The binder, a nanobody, covers a largely nonpolar patch of the bacterial molybdopterin synthase sulfur carrier subunit, formed by strands, adjoining loops and the start of the C-terminal tail.

Target sequence: MKLNVLLFGVTKEIIGESPQQIEIQGETVKDLRDHLLNNYSKLSGLNSLMIAVNNEYAENDLQLKESDEIALIPPVSGG

Starting nanobody: DVQLQASGGGSVQAGGSLRLSCVASQNISIFDRMGWYRQVPGSQRERVALIIDDYTIYAGSVEGRFTISRDNAKNSIYLQMNNLKPEDSAVYYCRAEGSYDYWGQGTQVTVSS

Predicted starting complex, target first:
Amino acid sequence: MKLNVLLFGVTKEIIGESPQQIEIQGETVKDLRDHLLNNYSKLSGLNSLMIAVNNEYAENDLQLKESDEIALIPPVSGG
Amino acid sequence: DVQLQASGGGSVQAGGSLRLSCVASQNISIFDRMGWYRQVPGSQRERVALIIDDYTIYAGSVEGRFTISRDNAKNSIYLQMNNLKPEDSAVYYCRAEGSYDYWGQGTQVTVSS
Repeated sequence: MKLNVLLFGVTKEIIGESPQQIEIQGETVKDLRDHLLNNYSKLSGLNSLMIAVNNEYAENDLQLKESDEIALIPPVSGG
Repeated sequence: DVQLQASGGGSVQAGGSLRLSCVASQNISIFDRMGWYRQVPGSQRERVALIIDDYTIYAGSVEGRFTISRDNAKNSIYLQMNNLKPEDSAVYYCRAEGSYDYWGQGTQVTVSS
């Protein structure tokens, strides 16, 4: 499925310009998370990658639609 | 250091509205993100709303009813809470995230049925 993904912070440096079209095998937030970690190894250095769907915090088992607005929210820098 | 002062809580009937304010002691443009959390006694704080630049994220339980906003000129964020329900009763905390993680002292919201 083809997803439209908004990128923030360091995810733009790792993945590219926002928004990004990302094609995945599967249909859940977990499938998207796994795809991203497999294809962009620098994301694995982030302790938490928050995924929001249609302006809501999303759990891994949430089913995705191609019409969904998805955002990747990296953790903040520490001091 | 940075101080966050949350206010605007109170008691309302179900279906009512409240507007929470959080004023920072420094220019809020230095933070990567700001947000609202809430806590009922005996539970962990839960995320309610987050604002990053102009992008907003909500907990599903408040989506469509709550609106987070930012006013950089007043060093403030707000939470407009509409159609309040008894399950929204909690202490509400603002949070500012950047190099460090800052929390306000909280404001009580009580919604009676």

All structures here are models, and every statement about binding rests on calculation rather than measurement. Residues are numbered sequentially along each chain, not by an antibody scheme. Each mutant alters only the nanobody and is compared with the working design, the best one up to that point.

## Mutant 1: Y100K

Binder Tyr100, in CDR3, has no stable contact with the target. With Y100K, computed binding is essentially unchanged, and the starting design stays. Lysine finds no steady partner either, which probably explains the indifference.

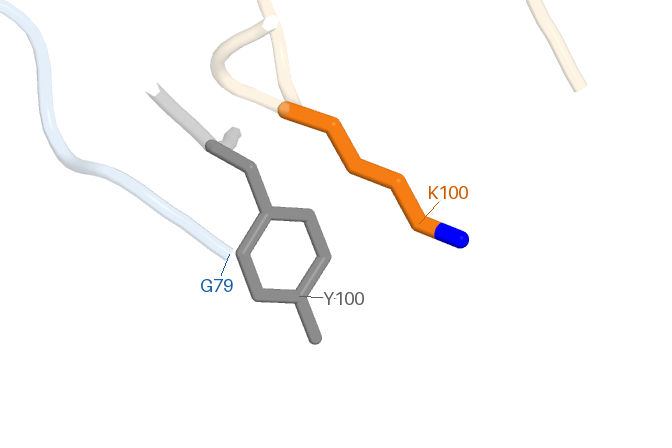
Y100K near target Gly79, with the old side chain gray, the new one orange and target residues blue. In every panel, a dashed line is a polar contact in that particular model; a bond that most other predictions lack is treated as absent in the text.

## Mutant 2: Y58R, R95H, D101S

In CDR2, binder Tyr58 forms backbone hydrogen bonds with target Asn55 and Tyr57, while Arg95 and Asp101 in CDR3 lack steady contacts. The triple mutant is predicted to bind better and becomes the working design. Arg58 keeps the backbone pairing, His95 meets target Val76, and binder Asp53 and Glu97 reach target Phe8 and Ser77, respectively. Binder Glu63 also leaves the like-charged target Glu56. Any of these could help, so no single change can be credited.

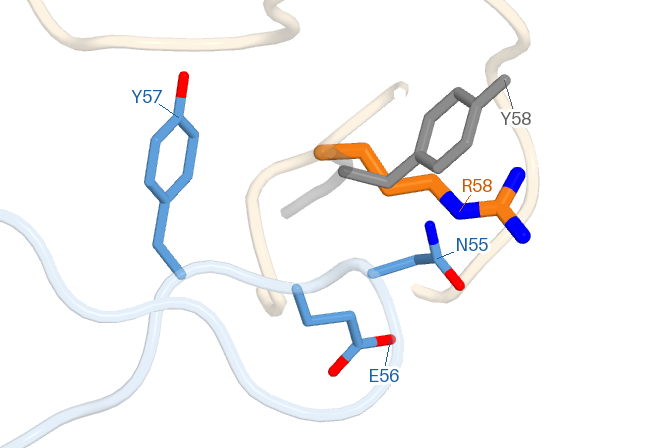
Y58R beside target Asn55, Glu56 and Tyr57.

## Mutant 3: D53Y

Binder Asp53, in CDR2, rests against target Phe8. Computed binding goes down with D53Y, which is dropped. The tyrosine only grazes Phe8, suggesting that its ring finds no good stacking position.

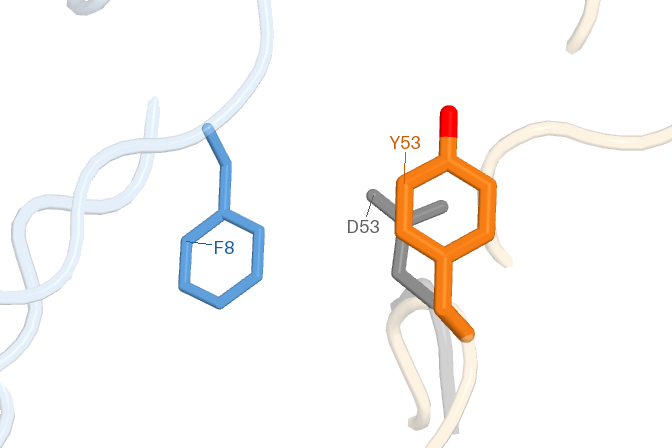
D53Y beside target Phe8.

## Mutant 4: R33L, I52R, Y100L

Binder Arg33, in CDR1, hydrogen-bonds to the backbone of target Pro74, binder Ile52 in CDR2 touches target Phe8, and Tyr100 is free. This combination is computed to be highly unfavorable and is discarded. No reliable binding mode emerges. Losing a hydrogen bond and putting a charge against a nonpolar surface are both plausible causes.

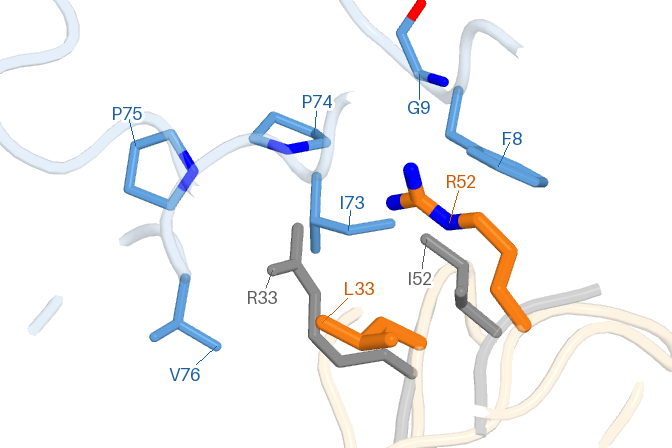
R33L and I52R with target Phe8 and Ile73 through Val76.

## Mutant 5: I52V, Y55L, I57A

All three binder positions lie in CDR2. Ile52 touches target Phe8; Tyr55 covers target Leu6, Phe8, Asn55, Glu69 and Ala71; and Ile57 lies across target Ala52, Glu56, Tyr57 and Ile73. The mutant is predicted to bind worse and is set aside. Val52 and Leu55 still reach Phe8, but Ala57 retains only Tyr57, so an underfilled center may be part of the cost.

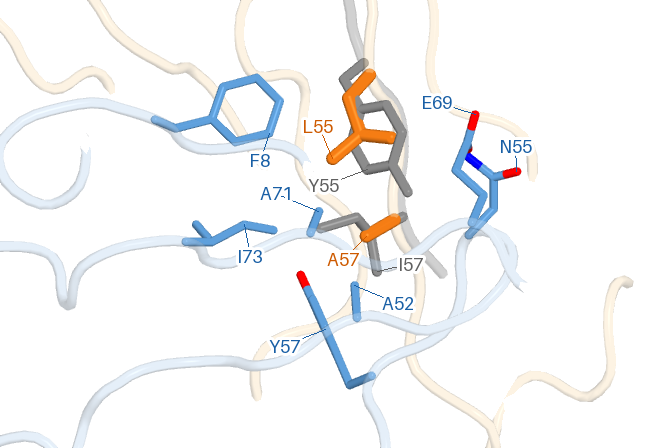
Y55L and I57A with target Phe8, Ala52, Tyr57 and Ile73.

## Mutant 6: L50F, Y55W, G98S

Binder Leu50, in CDR2, brushes target Met50, Tyr57 and Ile73; Tyr55 covers the patch around target Phe8; and Gly98 in CDR3 has no steady partner. Computed binding falls sharply, and none of the changes is kept. Trp55 extends to target Ala52 and Ile73, while Phe50 and Ser98 merely skim the target. The contacts do not explain the drop, though two enlarged side chains could crowd CDR2.

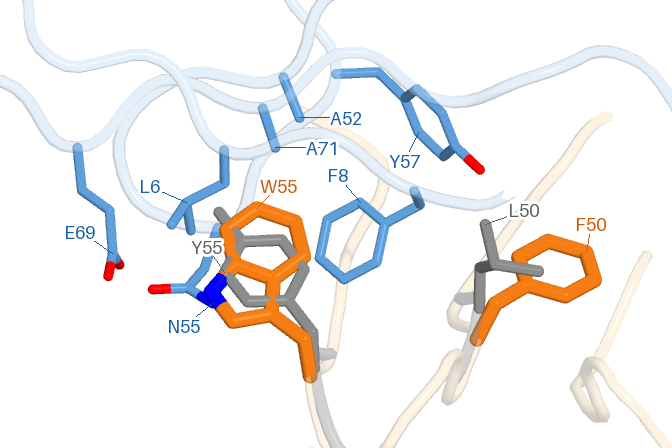
Y55W and L50F with target Leu6, Phe8, Tyr57 and Ala71.

## Mutant 7: Y55F, I57L, E97D

Binder Tyr55 and Ile57 cover the target's strands, and Glu97 in CDR3 touches target Val76 and bonds to the backbone of Ser77. These changes are together computed to be unfavorable and are not retained. Asp97 adds a hydrogen bond to Ser77, but Leu57 loses target Ala52 and Glu56, and Phe55 loses target Asn55 and Glu69. A poorer CDR2 fit may outweigh the new bond.

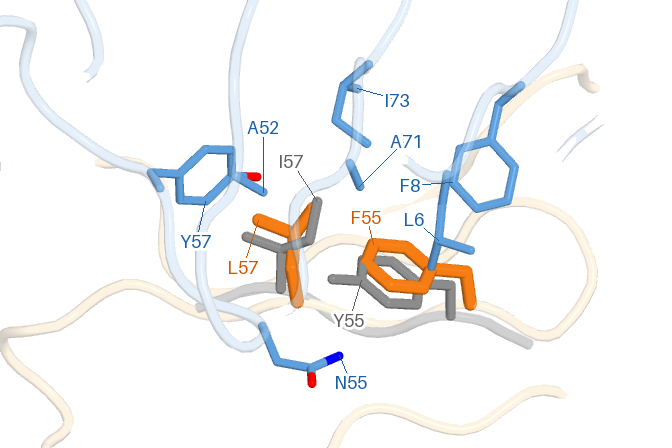
Y55F and I57L with target Phe8, Ala52, Tyr57 and Ile73.

## Mutant 8: R33Y

Binder Arg33 offers a hydrogen bond to the backbone of target Pro74. With R33Y, computed binding goes up, and the change joins the working design. Tyr33 lies against target Met50, Ile73 and Pro74 and bonds to the backbone of Pro74, Pro75 and Val76. Binder Leu50 and Ile52 also close in on Ile73. Tyrosine likely suits this spot because its ring covers nonpolar surface while its hydroxyl reaches exposed backbone.

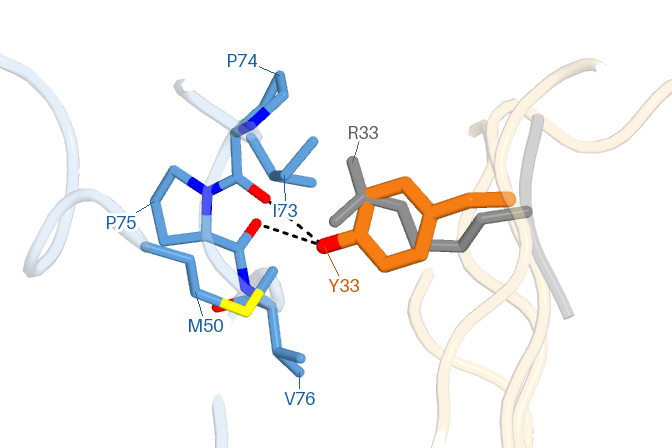
R33Y with target Met50 and Ile73 through Val76.

## Mutant 9: I52M

Binder Ile52 now touches target Phe8 and Ile73. The methionine mutant is predicted to bind worse, so isoleucine stays. Met52 adds target Pro74, but binder Tyr33 and Leu50 lose target Met50, and Tyr33 loses its bond to Pro75. The longer side chain seems to displace its neighbors.

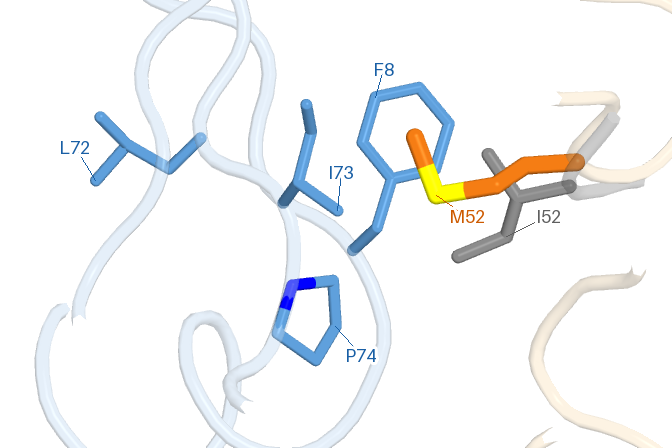
I52M with target Phe8, Ile73 and Pro74.

## Mutant 10: Y55D, I57V, A59V

Binder Tyr55 touches target Leu6, Phe8 and Ala71 and hydrogen-bonds to Glu69. Binder Ile57 fills the center, and Ala59, also in CDR2, grazes target Glu56 and Tyr57. Computed binding drops steeply, and the mutant is rejected. Its placement on the target is uncertain. An aspartate near nonpolar residues and acidic Glu69 is one possible cause, untested on its own.

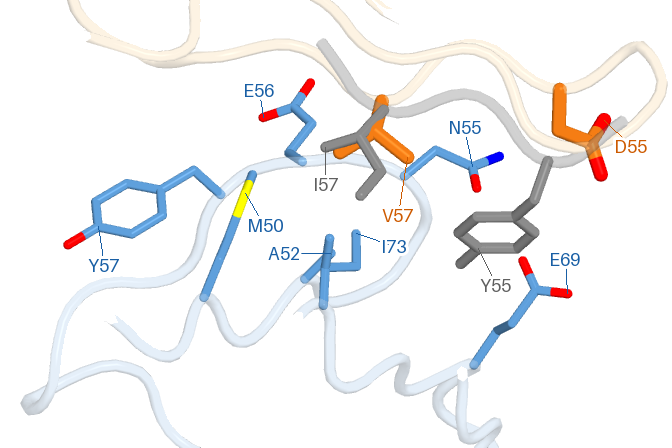
I57V and Y55D with target Ala52, Tyr57, Glu69 and Ile73.

## Mutant 11: Y33G, Y55H, A59L

Binder Tyr33 holds the target's tail, Tyr55 sits by target Phe8, and Ala59 lies at the rim near target Tyr57. This mutant is predicted to bind much worse and is abandoned. No dependable complex is obtained. Glycine cannot supply Tyr33's ring or hydroxyl, although the other changes may contribute.

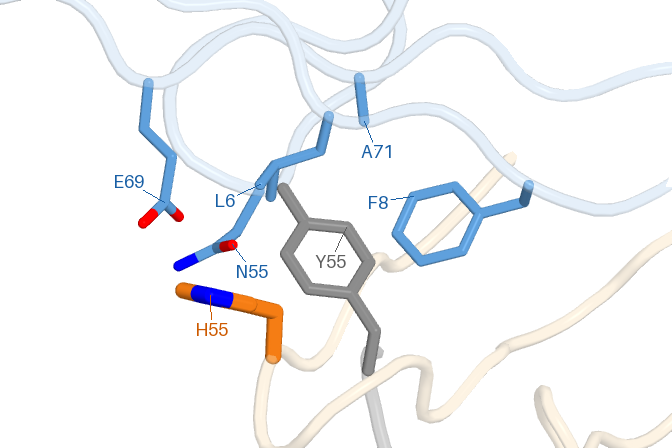
Y55H with target Leu6, Phe8, Glu69 and Ala71.

## Mutant 12: L50I

Binder Leu50 contacts target Met50 and Ile73. L50I is computed to be unfavorable, and leucine remains. Isoleucine keeps Ile73 but trades Met50 for target Tyr57, suggesting that branching nearer the backbone costs useful reach.

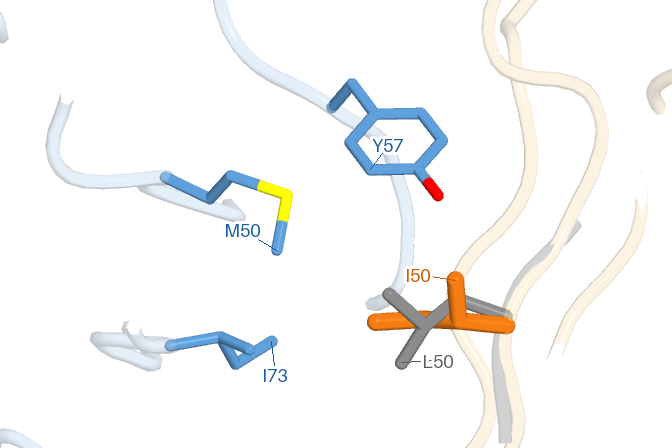
L50I with target Met50, Tyr57 and Ile73.

## Mutant 13: R58S

Besides its backbone pairing, binder Arg58 now forms a salt bridge with target Glu56. Serine lowers computed binding and is not adopted. The backbone bonds survive, but the salt bridge goes, as does the contact of binder Leu50 with target Met50. The positive charge therefore appears useful.

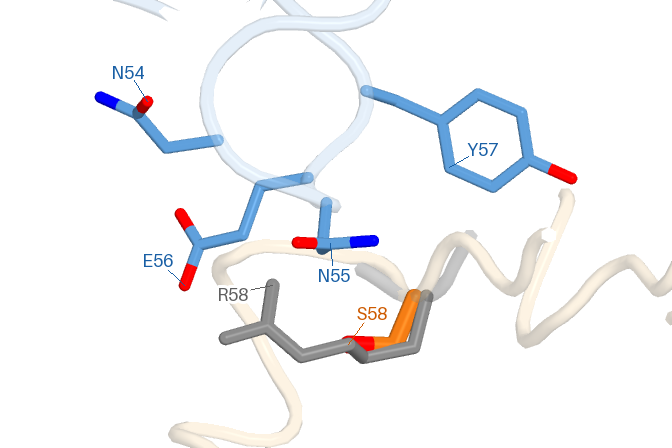
R58S beside target Asn55, Glu56 and Tyr57.

## Mutant 14: Y55I

Binder Tyr55 touches target Leu6, Phe8 and Ala71 and bonds to Glu69. The isoleucine mutant is predicted to bind better and becomes the working design. Ile55 touches only Phe8, while binder Asp53 gains contact with Phe8 and binder Ile57 with target Asn55. The compact side chain may let CDR2 settle more closely, though the contacts only partly explain the gain.

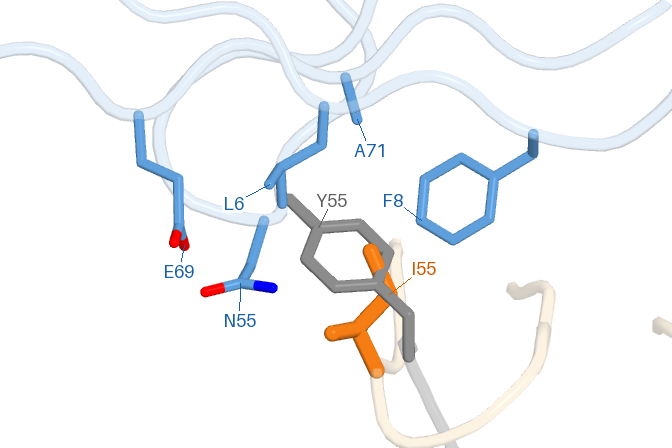
Y55I with target Leu6, Phe8, Glu69 and Ala71.

## Mutant 15: L50I, R58F, Y100R

Binder Leu50 touches target Met50 and Ile73, Arg58 pairs with target Glu56, and Tyr100 skims target Ser77. Computed binding goes down by a wide margin, leaving the working design as it is. Ile50 again misses Met50, Phe58 cannot form the salt bridge, and binder Tyr33 loses target Met50 and Pro75. Arg100 stays marginal. The losses seen in mutants 12 and 13 may be adding up.

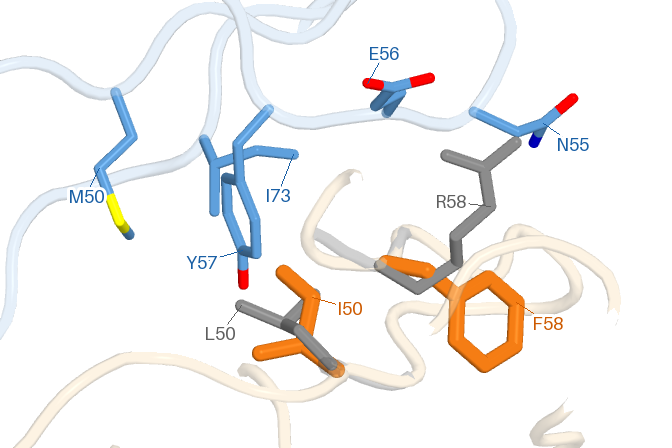
R58F and L50I with target Met50, Glu56, Tyr57 and Ile73.

## Mutant 16: I52V, D53G, H95F

Binder Ile52 and Asp53 both meet target Phe8, and His95 lightly touches target Val76. The set is computed to be strongly unfavorable and is dropped. Val52 keeps Phe8 and Phe95 presses against Val76, but Gly53 hardly reaches Phe8, and binder Glu97 and Ser101 each lose an interaction with target Ser77. Both CDR2 and CDR3 may have loosened.

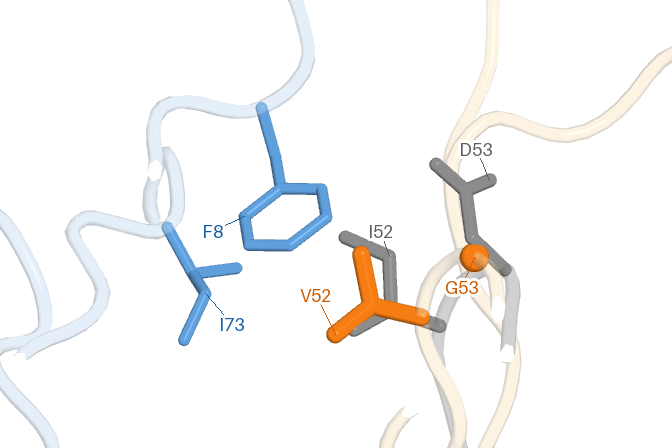
I52V and D53G with target Phe8 and Ile73.

## Mutant 17: I57F

Binder Ile57 contacts target Ala52, Asn55, Glu56, Tyr57 and Ile73. With phenylalanine the nanobody is predicted to bind worse, so Ile57 stays. The ring adds target Phe8 and Ala71, but both it and binder Arg58 lose Glu56. The extra bulk probably shifts the strand and breaks the salt bridge.

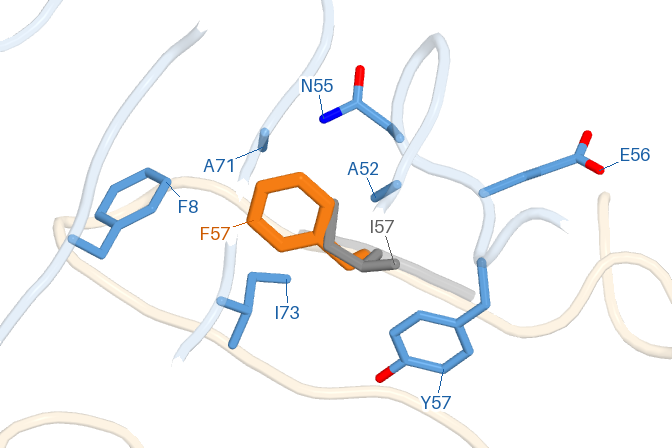
I57F with target Phe8, Ala52, Glu56, Tyr57 and Ile73.

## Mutant 18: D53V

Binder Asp53 lies against target Phe8. D53V causes a large fall in computed binding and is not kept. Valine still touches Phe8, but binder Ile55 no longer does, and the salt bridge from binder Arg58 to target Glu56 disappears. Since tyrosine also fares worse here, aspartate may help shape the CDR2 turn.

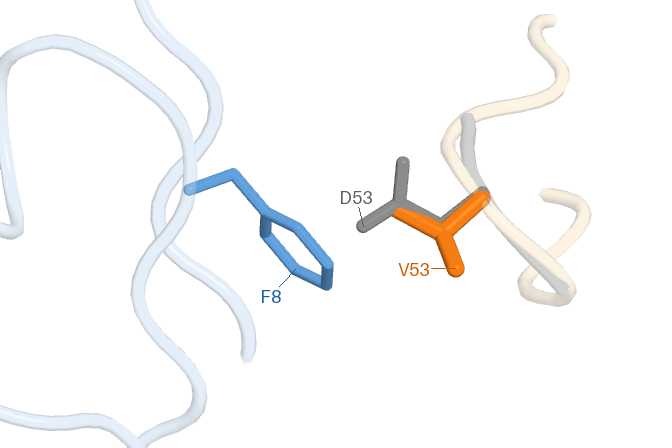
D53V beside target Phe8.

## What the predictions favor

The best design is mutant 14, which carries R33Y, Y55I, Y58R, R95H and D101S. It is predicted to bind far better than the starting nanobody, with a confidently modelled interface.

Final nanobody: DVQLQASGGGSVQAGGSLRLSCVASQNISIFDYMGWYRQVPGSQRERVALIIDDITIRAGSVEGRFTISRDNAKNSIYLQMNNLKPEDSAVYYCHAEGSYSYWGQGTQVTVSS

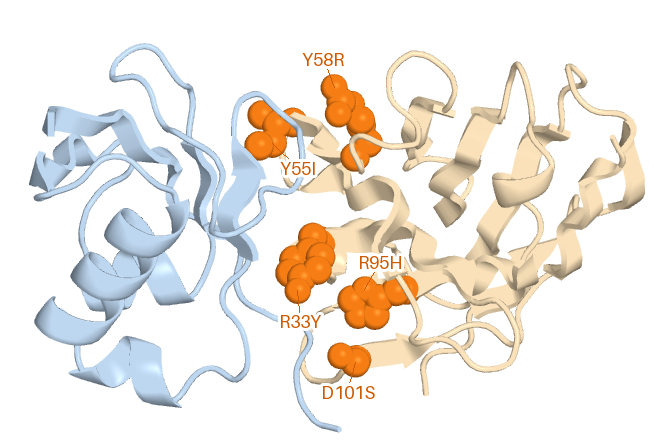
The final complex, with the target pale blue, the binder pale orange and side chains that differ from the start as orange spheres.

On the target's nonpolar center, the predictions favor closely fitted aliphatic side chains: binder Leu50 against target Met50 and Ile73, Ile57 across target Ala52 and Ile73, and Ile52 and Ile55 against target Phe8, with Asp53 retained between them. At the edges they favor polar partners. Binder Thr56 and Arg58 bond through their backbones to the target's Asn55 to Tyr57 loop, and Arg58 supplies a positive charge for Glu56. At the target's tail, binder Tyr33 combines a ring with a hydrogen-bonding hydroxyl, while Glu97 and Ser101 bond to Ser77.

The changes to avoid, by the same predictions, are those that enlarge binder positions 52 or 57, alter the branching at 50, replace Asp53 with a hydrophobic residue or remove the charge at 58. Extra contacts at one position tend not to pay when they cost its neighbors theirs.